Designing a Minibinder Against Ribosomal Protein uL23

A tyrosine on a β-strand lay at the heart of the site, an aromatic surface ringed by polar and charged side chains. It belonged to the target, the large ribosomal subunit protein uL23 of bilaterian animals, which was paired here with a 79-residue minibinder. All structures and outcomes described below were predicted by computation, and none was measured in the laboratory.

Target sequence: MDKCSNDSRIKDGMLDHYAIIKFPLTTVSAMKEIEDNNTLVFIVDVKANKHQIKQAVKKLYDIDVAKGNTLIRPDGEKKAYVRLAPDYDALDVANKIGII

Starting binder sequence: SRLYRILDRAKRRIKERYPDVQVEFAPREYRGGNYINVYLVDKNGRAVDFAFPYEDEDELYDDLLDITFRVLRVDLGLQ

Backbone model:
């Protein structure tokens, strides 16, 4: 049986090296988004569009996403606001992934 | 044009909610995409700015409003 290690671009390890989602924000404003708007806030790859970000969050955390919106900060980083589907609670997800 | 009509609508809607906030939307086109540069100044002179990337004018009004209201509330502390 041949171990196919040559095409790791589509494996979970490849996502960890070049992942669209860099890290969640834990600022006061990001915590407010979790509580008030059912929304997680991430710093993401500046090249990623809203569709790619939504899919990455869905895959990484095994949740449904209702909407993604983004902005680019003056420092060049892209911030993503990811509103979860109504049947998911951002506070519970944040607790599970260690943001809080 | 449709773009400037959308931006004017968004500016008017923001001014309805926050009459003392100065709002500037400046469209930019760069090889990788379309952006709205957003500049916001509150009544005390505090300013924030960011670039808003978009692909589709059909969703631009709602998405630009959503992100701008969020910044006004969170970064400028407005109600």

In the starting model, the binder's second helix lay across this tyrosine, Y81, and the neighbouring target residues N69, T70 and L71, while its third strand formed a backbone hydrogen bond with target I72. Acidic side chains on the helix paired with target K50 and K67. Each mutant was built from the running best and compared with it. Mutations always refer to the binder.

(1) D49M altered a third-strand aspartate that only grazed target P74. The mutation was predicted to boost binding and entered the running best. Methionine touched P74 just as lightly, so no new contact accounted for the gain, although a nonpolar side chain may be a better neighbour for a proline ring than a carboxylate.

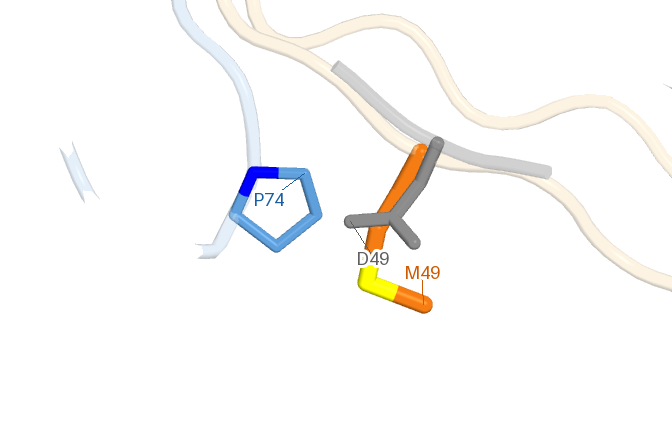
D49M beside target P74, with the old side chain in gray, the new one in orange and the target residue in blue. Each close-up shows one of several predicted models, with close polar atoms joined by dashes; the description keeps to bonds found in a majority of the models.

(2) A51G/I67T changed both the alanine whose backbone bonded to target I72 and the helical isoleucine resting against target N69, T70, L71 and Y81. Predicted affinity was far lower, and the pair was discarded. The complex could no longer be modelled with confidence. Glycine might have loosened the strand and threonine weakened the packing, but this mutant could not separate the two effects.

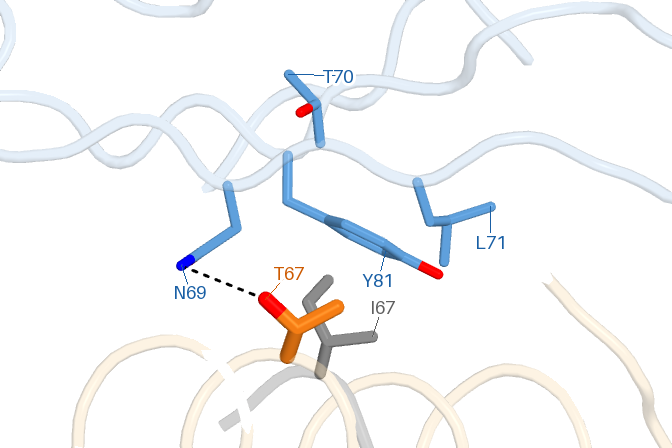
The I67T mutation of the pair, with target N69, T70, L71 and Y81.

(3) I67T was then made alone, replacing the same contacts with target N69, T70, L71 and Y81. It was predicted to diminish binding sharply and was not kept. Threonine retained only L71, and binder D63 lost its hydrogen bond to the backbone of target N69. New polar contacts, from binder D66 to target K67 and binder R70 to target T39, did not compensate. The smaller, more polar residue probably left a hydrophobic patch poorly covered.

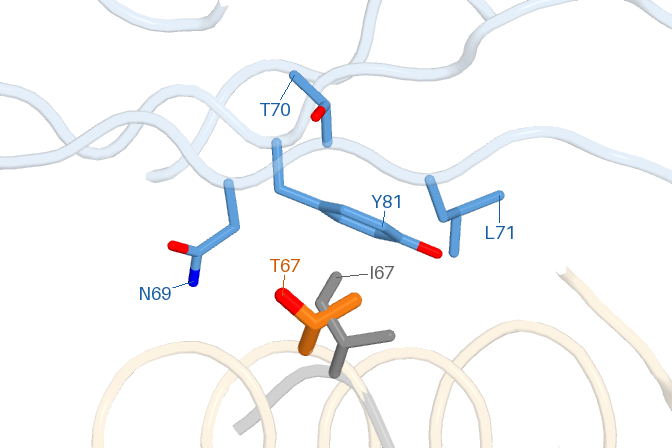
I67T alone, with target N69, T70, L71 and Y81.

(4) F50I/E59T replaced a phenylalanine lying against target L71 and a glutamate that formed a salt bridge with target K50. Predicted affinity fell steeply, and the running best stood. No reliable binding arrangement emerged. Loss of the broad aromatic surface was a plausible cause, though it could not be distinguished from the effect of removing the charge.

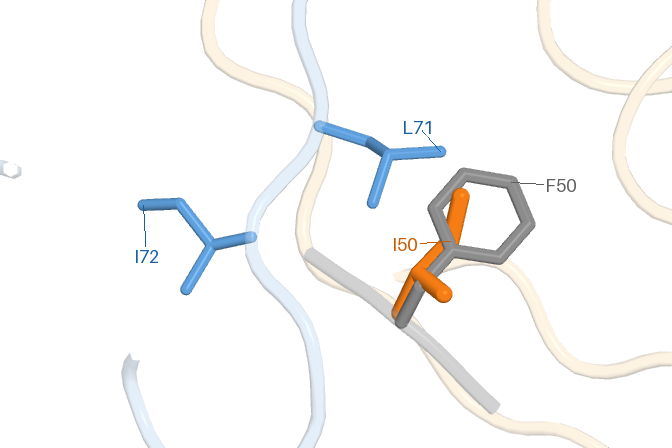
F50I with target L71 and I72.

(5) L64A/V71A shortened two residues of the second helix. L64 had no persistent contact with the target, and V71 only brushed target L71. The pair was predicted to diminish binding greatly and was rejected. The binder's placement became uncertain, which such sparse original contacts did not explain. One or both side chains may have supported the binder's own fold.

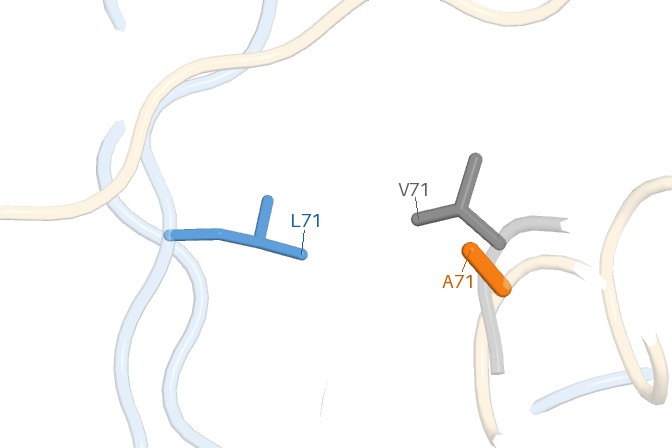
V71A beside target L71.

(6) M49P/E57L exchanged the methionine at the fringe of target P74, together with a helical glutamate that made no lasting target contact. Predicted affinity was lower, so neither mutation was retained. Proline still skimmed P74 and leucine remained uninvolved, while binder R70 stopped packing against target E33 and lay near the like-charged target R83. Proline lacks a backbone NH and may have distorted the strand, although E57L could also have contributed.

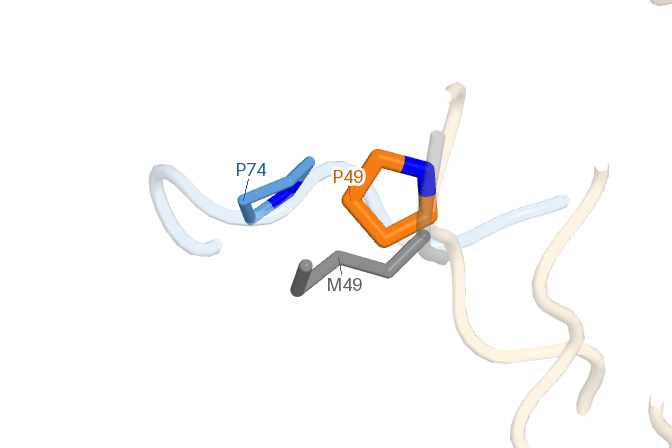
M49P beside target P74.

(7) V71F enlarged the valine that lightly touched target L71. A large drop in predicted affinity left the running best unchanged. Phenylalanine did pack against L71, and binder M49 and R70 gained contacts with target P74 and T39, respectively. However, binder P53 parted from target I72, D63 lost its bond to the target N69 backbone, and R70 no longer packed against target E33. The ring seemed to have gained its contact by shifting the rest of the interface.

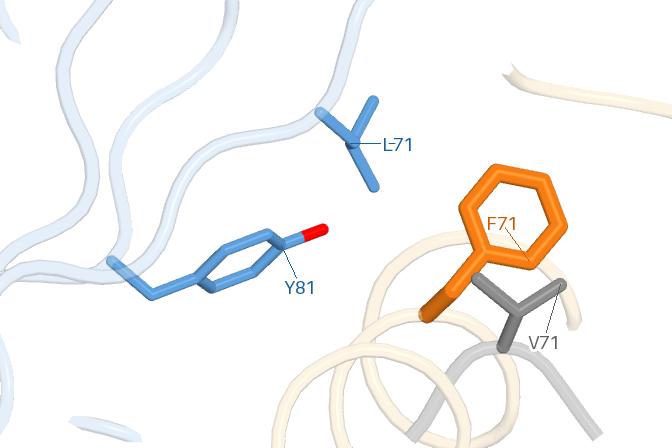
V71F with target L71 and Y81.

(8) A51F placed an aromatic ring on the strand residue that met target I72 through a backbone hydrogen bond. Predicted affinity was higher, and the mutation was carried forward. The hydrogen bond survived, and the ring now lay against target I72 and R73. Phenylalanine is well suited to strands, and it probably reinforced the pairing by covering the isoleucine and the aliphatic part of the arginine.

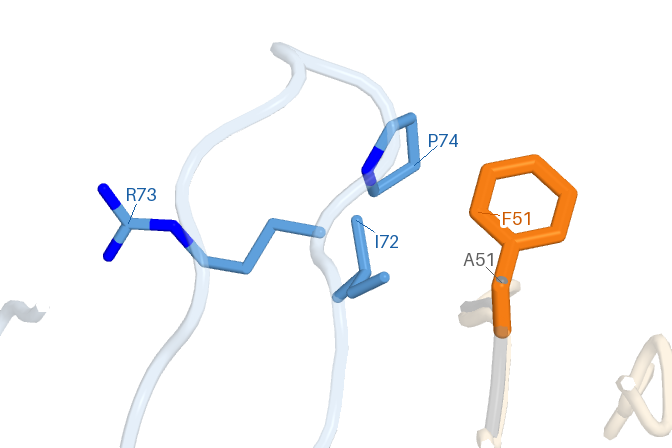
A51F with target I72, R73 and P74.

(9) R70Q neutralised an arginine that packed against target E33 and Y81 and formed a salt bridge with E33, while lying close to target R83. The mutation was predicted to boost binding and joined the running best. Glutamine kept the Y81 contact and hydrogen-bonded to target N69, as binder D63 and D66 gave up their bonds to that residue. D66 paired with target K67 instead, binder F51 reached target P74 and binder V71 reached Y81, though binder I67 left target T70. Relief of the repulsion from R83, together with the new hydrogen bond, apparently outweighed the lost salt bridge.

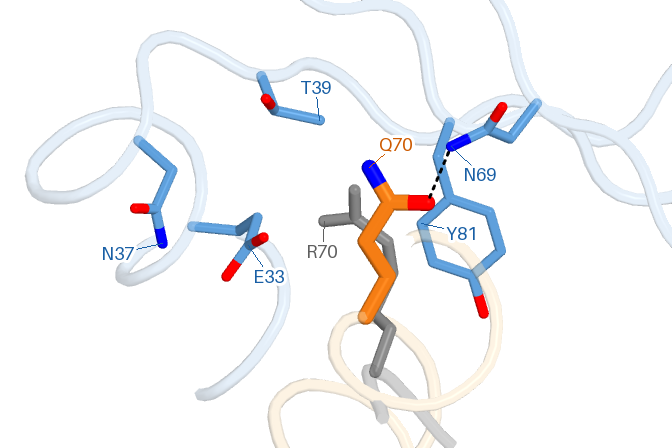
R70Q with target E33, N37, T39, N69 and Y81.

(10) Y35I/Q79H changed a second-strand tyrosine, by now only just touching target I72, and a loop glutamine that grazed target K32. Predicted affinity was essentially unchanged, and the pair was not adopted. Isoleucine made no consistent target contact, whereas histidine settled against K32 and binder P53 regained target I72. Either these peripheral contacts mattered little or their effects cancelled.

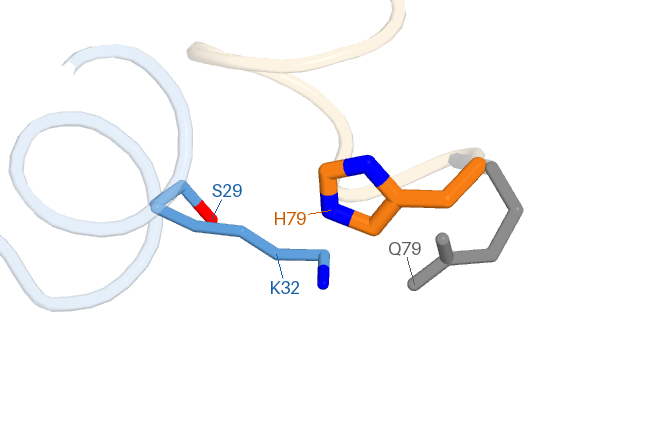
Q79H with target S29 and K32.

(11) Q70S shortened the glutamine that bonded to target N69 and rested on target Y81. It was predicted to diminish binding markedly, and glutamine was kept. Serine still touched Y81 but made no bond to N69. Contacts between binder M49 and target P74, and between binder V74 and target A30, also disappeared. The hydroxyl was probably held too near the backbone to substitute for the amide.

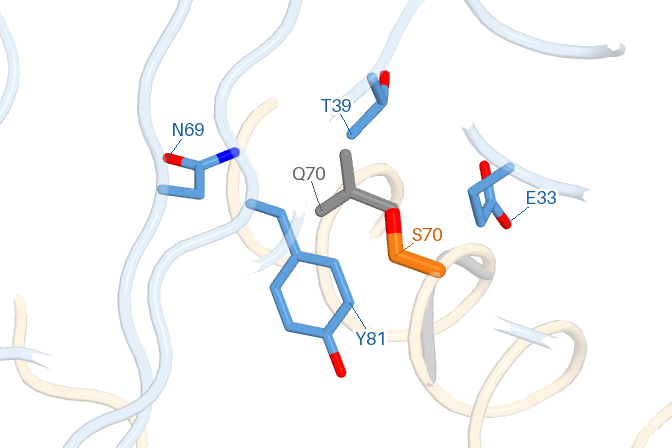
Q70S with target E33, T39, N69 and Y81.

(12) F52L replaced a third-strand phenylalanine in marginal contact with target T70. Predicted affinity stayed about level, and the running best was left as it was. Leucine made a similarly faint contact, and binder I67 again packed against T70. An aromatic ring appeared unnecessary here when another sizeable hydrophobic residue took its place.

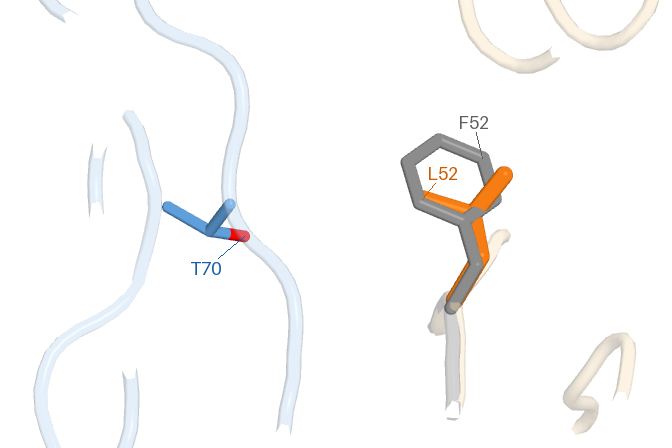
F52L beside target T70.

(13) D63A removed the carboxylate that formed a salt bridge with target K67. Predicted affinity was lower, and the mutation was dropped. Alanine had no sustained target contact, and binder V71 drew away from target Y81, although binder D66 recovered its hydrogen bond to target N69. The result suggested that a negative charge was useful opposite this lysine-bearing part of the target.

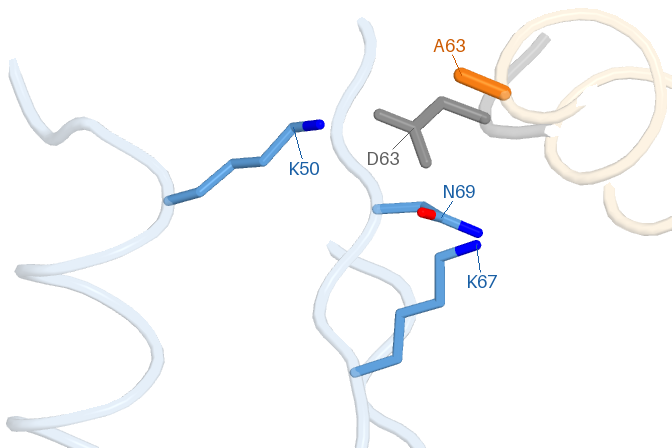
D63A with target K50, K67 and N69.

(14) E59D trimmed one methylene group from a glutamate that, in the running best, scarcely reached target K50. It was predicted to have little effect on binding and was not taken up. Aspartate preserved the charge but made no regular contact with the target, implying that so slight an interaction had contributed little.

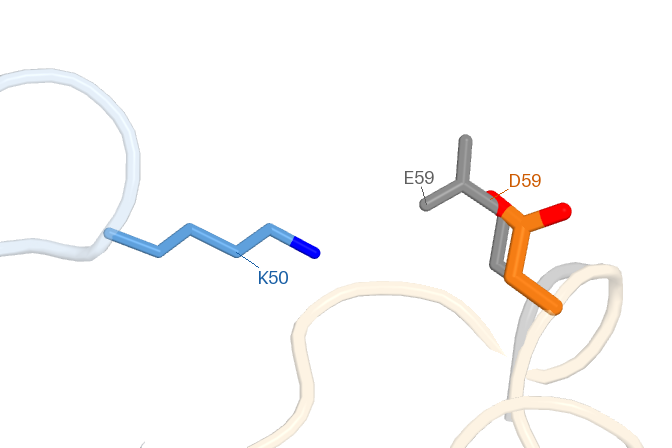
E59D near target K50.

(15) Q70A returned to the glutamine contacting target N69 and Y81. This mutation was predicted to diminish binding, so glutamine again remained. Alanine kept the Y81 contact without the hydrogen bond, and binder D63 packed against N69. The penalty was milder than with serine, perhaps because alanine favours a helix more strongly, but both results pointed to the value of an amide long enough to reach N69.

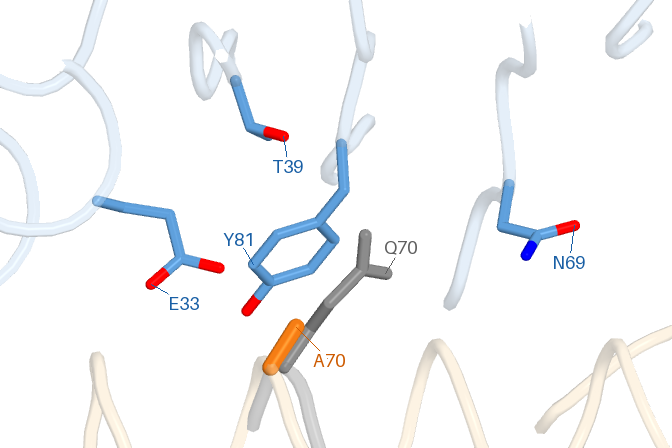
Q70A with target E33, T39, N69 and Y81.

(16) D66F/Q79Y introduced aromatic rings in place of the aspartate paired with target K67 and the glutamine at the edge of target K32. Predicted affinity was much lower, and both were discarded. Tyrosine packed against K32, but phenylalanine only skimmed target N69 and R83. Binder Q70, V71 and V74 lost their respective contacts with target N69, Y81 and A30. A bulky nonpolar residue among polar partners may have unseated the helix, though a role for Q79Y could not be excluded.

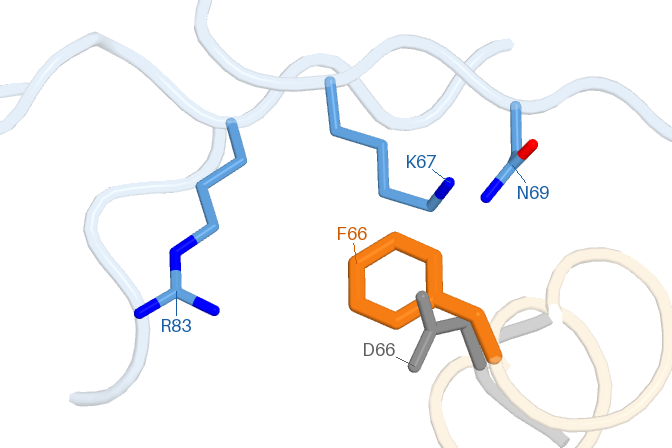
D66F with target K67, N69 and R83.

(17) Y61R/L72I altered two residues of the second helix, neither of which engaged the target consistently. The pair was predicted to boost binding and became part of the running best. The new side chains also stayed off the interface. Binder D66 traded its salt bridge with target K67 for a hydrogen bond to target N69, while binder I67 and Q79 packed against target T70 and K32, respectively. The benefit was presumably indirect, perhaps through the seating of the helix, and could not be assigned to either mutation.

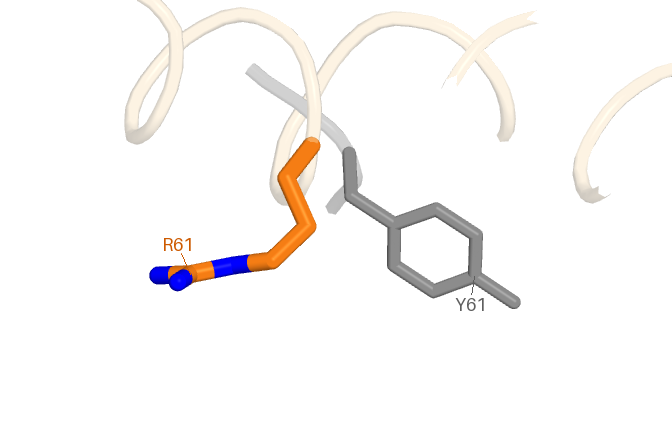
Y61R, with no target residue close enough to be drawn.

(18) V74M lengthened a valine nestled against target A30, E33 and Y81. Predicted affinity dropped substantially, and valine was retained. Methionine kept those partners, extended to target S29 and V41, and gained a backbone hydrogen bond with S29, but binder V71 lost target Y81. Despite its wider reach, the longer side chain may have crowded the site and propped the helix away from the tyrosine.

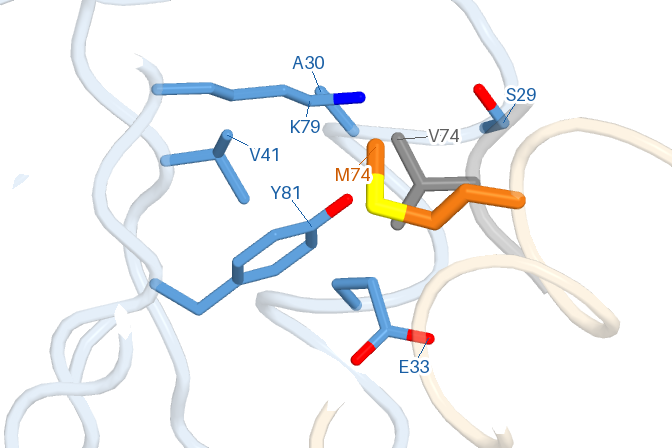
V74M with target S29, A30, E33, V41, K79 and Y81.

The best design overall was therefore mutant 17, which carried D49M/A51F/Y61R/R70Q/L72I. Its complex was modelled with confidence, and its predicted affinity was far higher than that of the starting binder.

Final binder sequence: SRLYRILDRAKRRIKERYPDVQVEFAPREYRGGNYINVYLVDKNGRAVMFFFPYEDEDELRDDLLDITFQVIRVDLGLQ

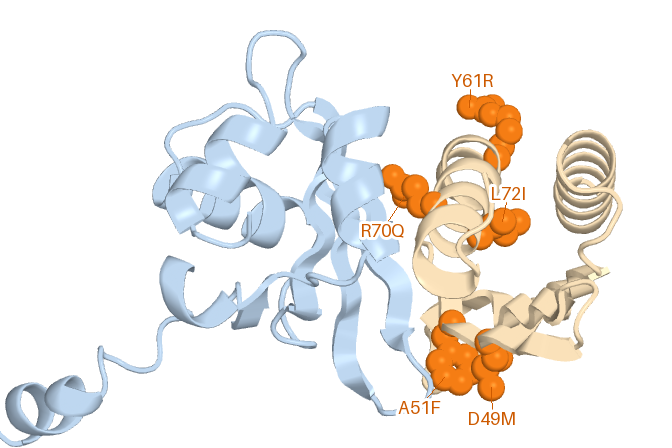
The whole final complex, with the target in pale blue, the binder in pale orange and the side chains that differ from the start as orange spheres.

Taken together, the predictions favoured a strand and a helix gripping adjoining surfaces of the target. On the binder's strand, they favoured an aromatic residue at position 51, covering target I72, R73 and P74 while preserving the backbone bond to I72, and methionine over aspartate at position 49. Binder F50 remained against target L71, although it was never varied alone. On the binder's helix, the preference was for isoleucine at position 67, spanning target N69 to L71 and Y81, for compact valines at 71 and 74 beside Y81, and for a neutral amide at 70 that could reach N69.

Around this centre, the predictions favoured an acidic residue at binder position 63, facing target K50 and K67. The final model also held salt bridges from binder E59, R73 and D75 to target K50, E33 and K79, respectively, while binder positions 52 and 59 tolerated conservative changes. The features to avoid in the binder were threonine at 67, a short side chain or an arginine at 70, bulkier residues at 71 or 74 and, less certainly, an aromatic ring at 66. Close fit around target Y81 appeared to matter more than additional contacts gained by disturbing it.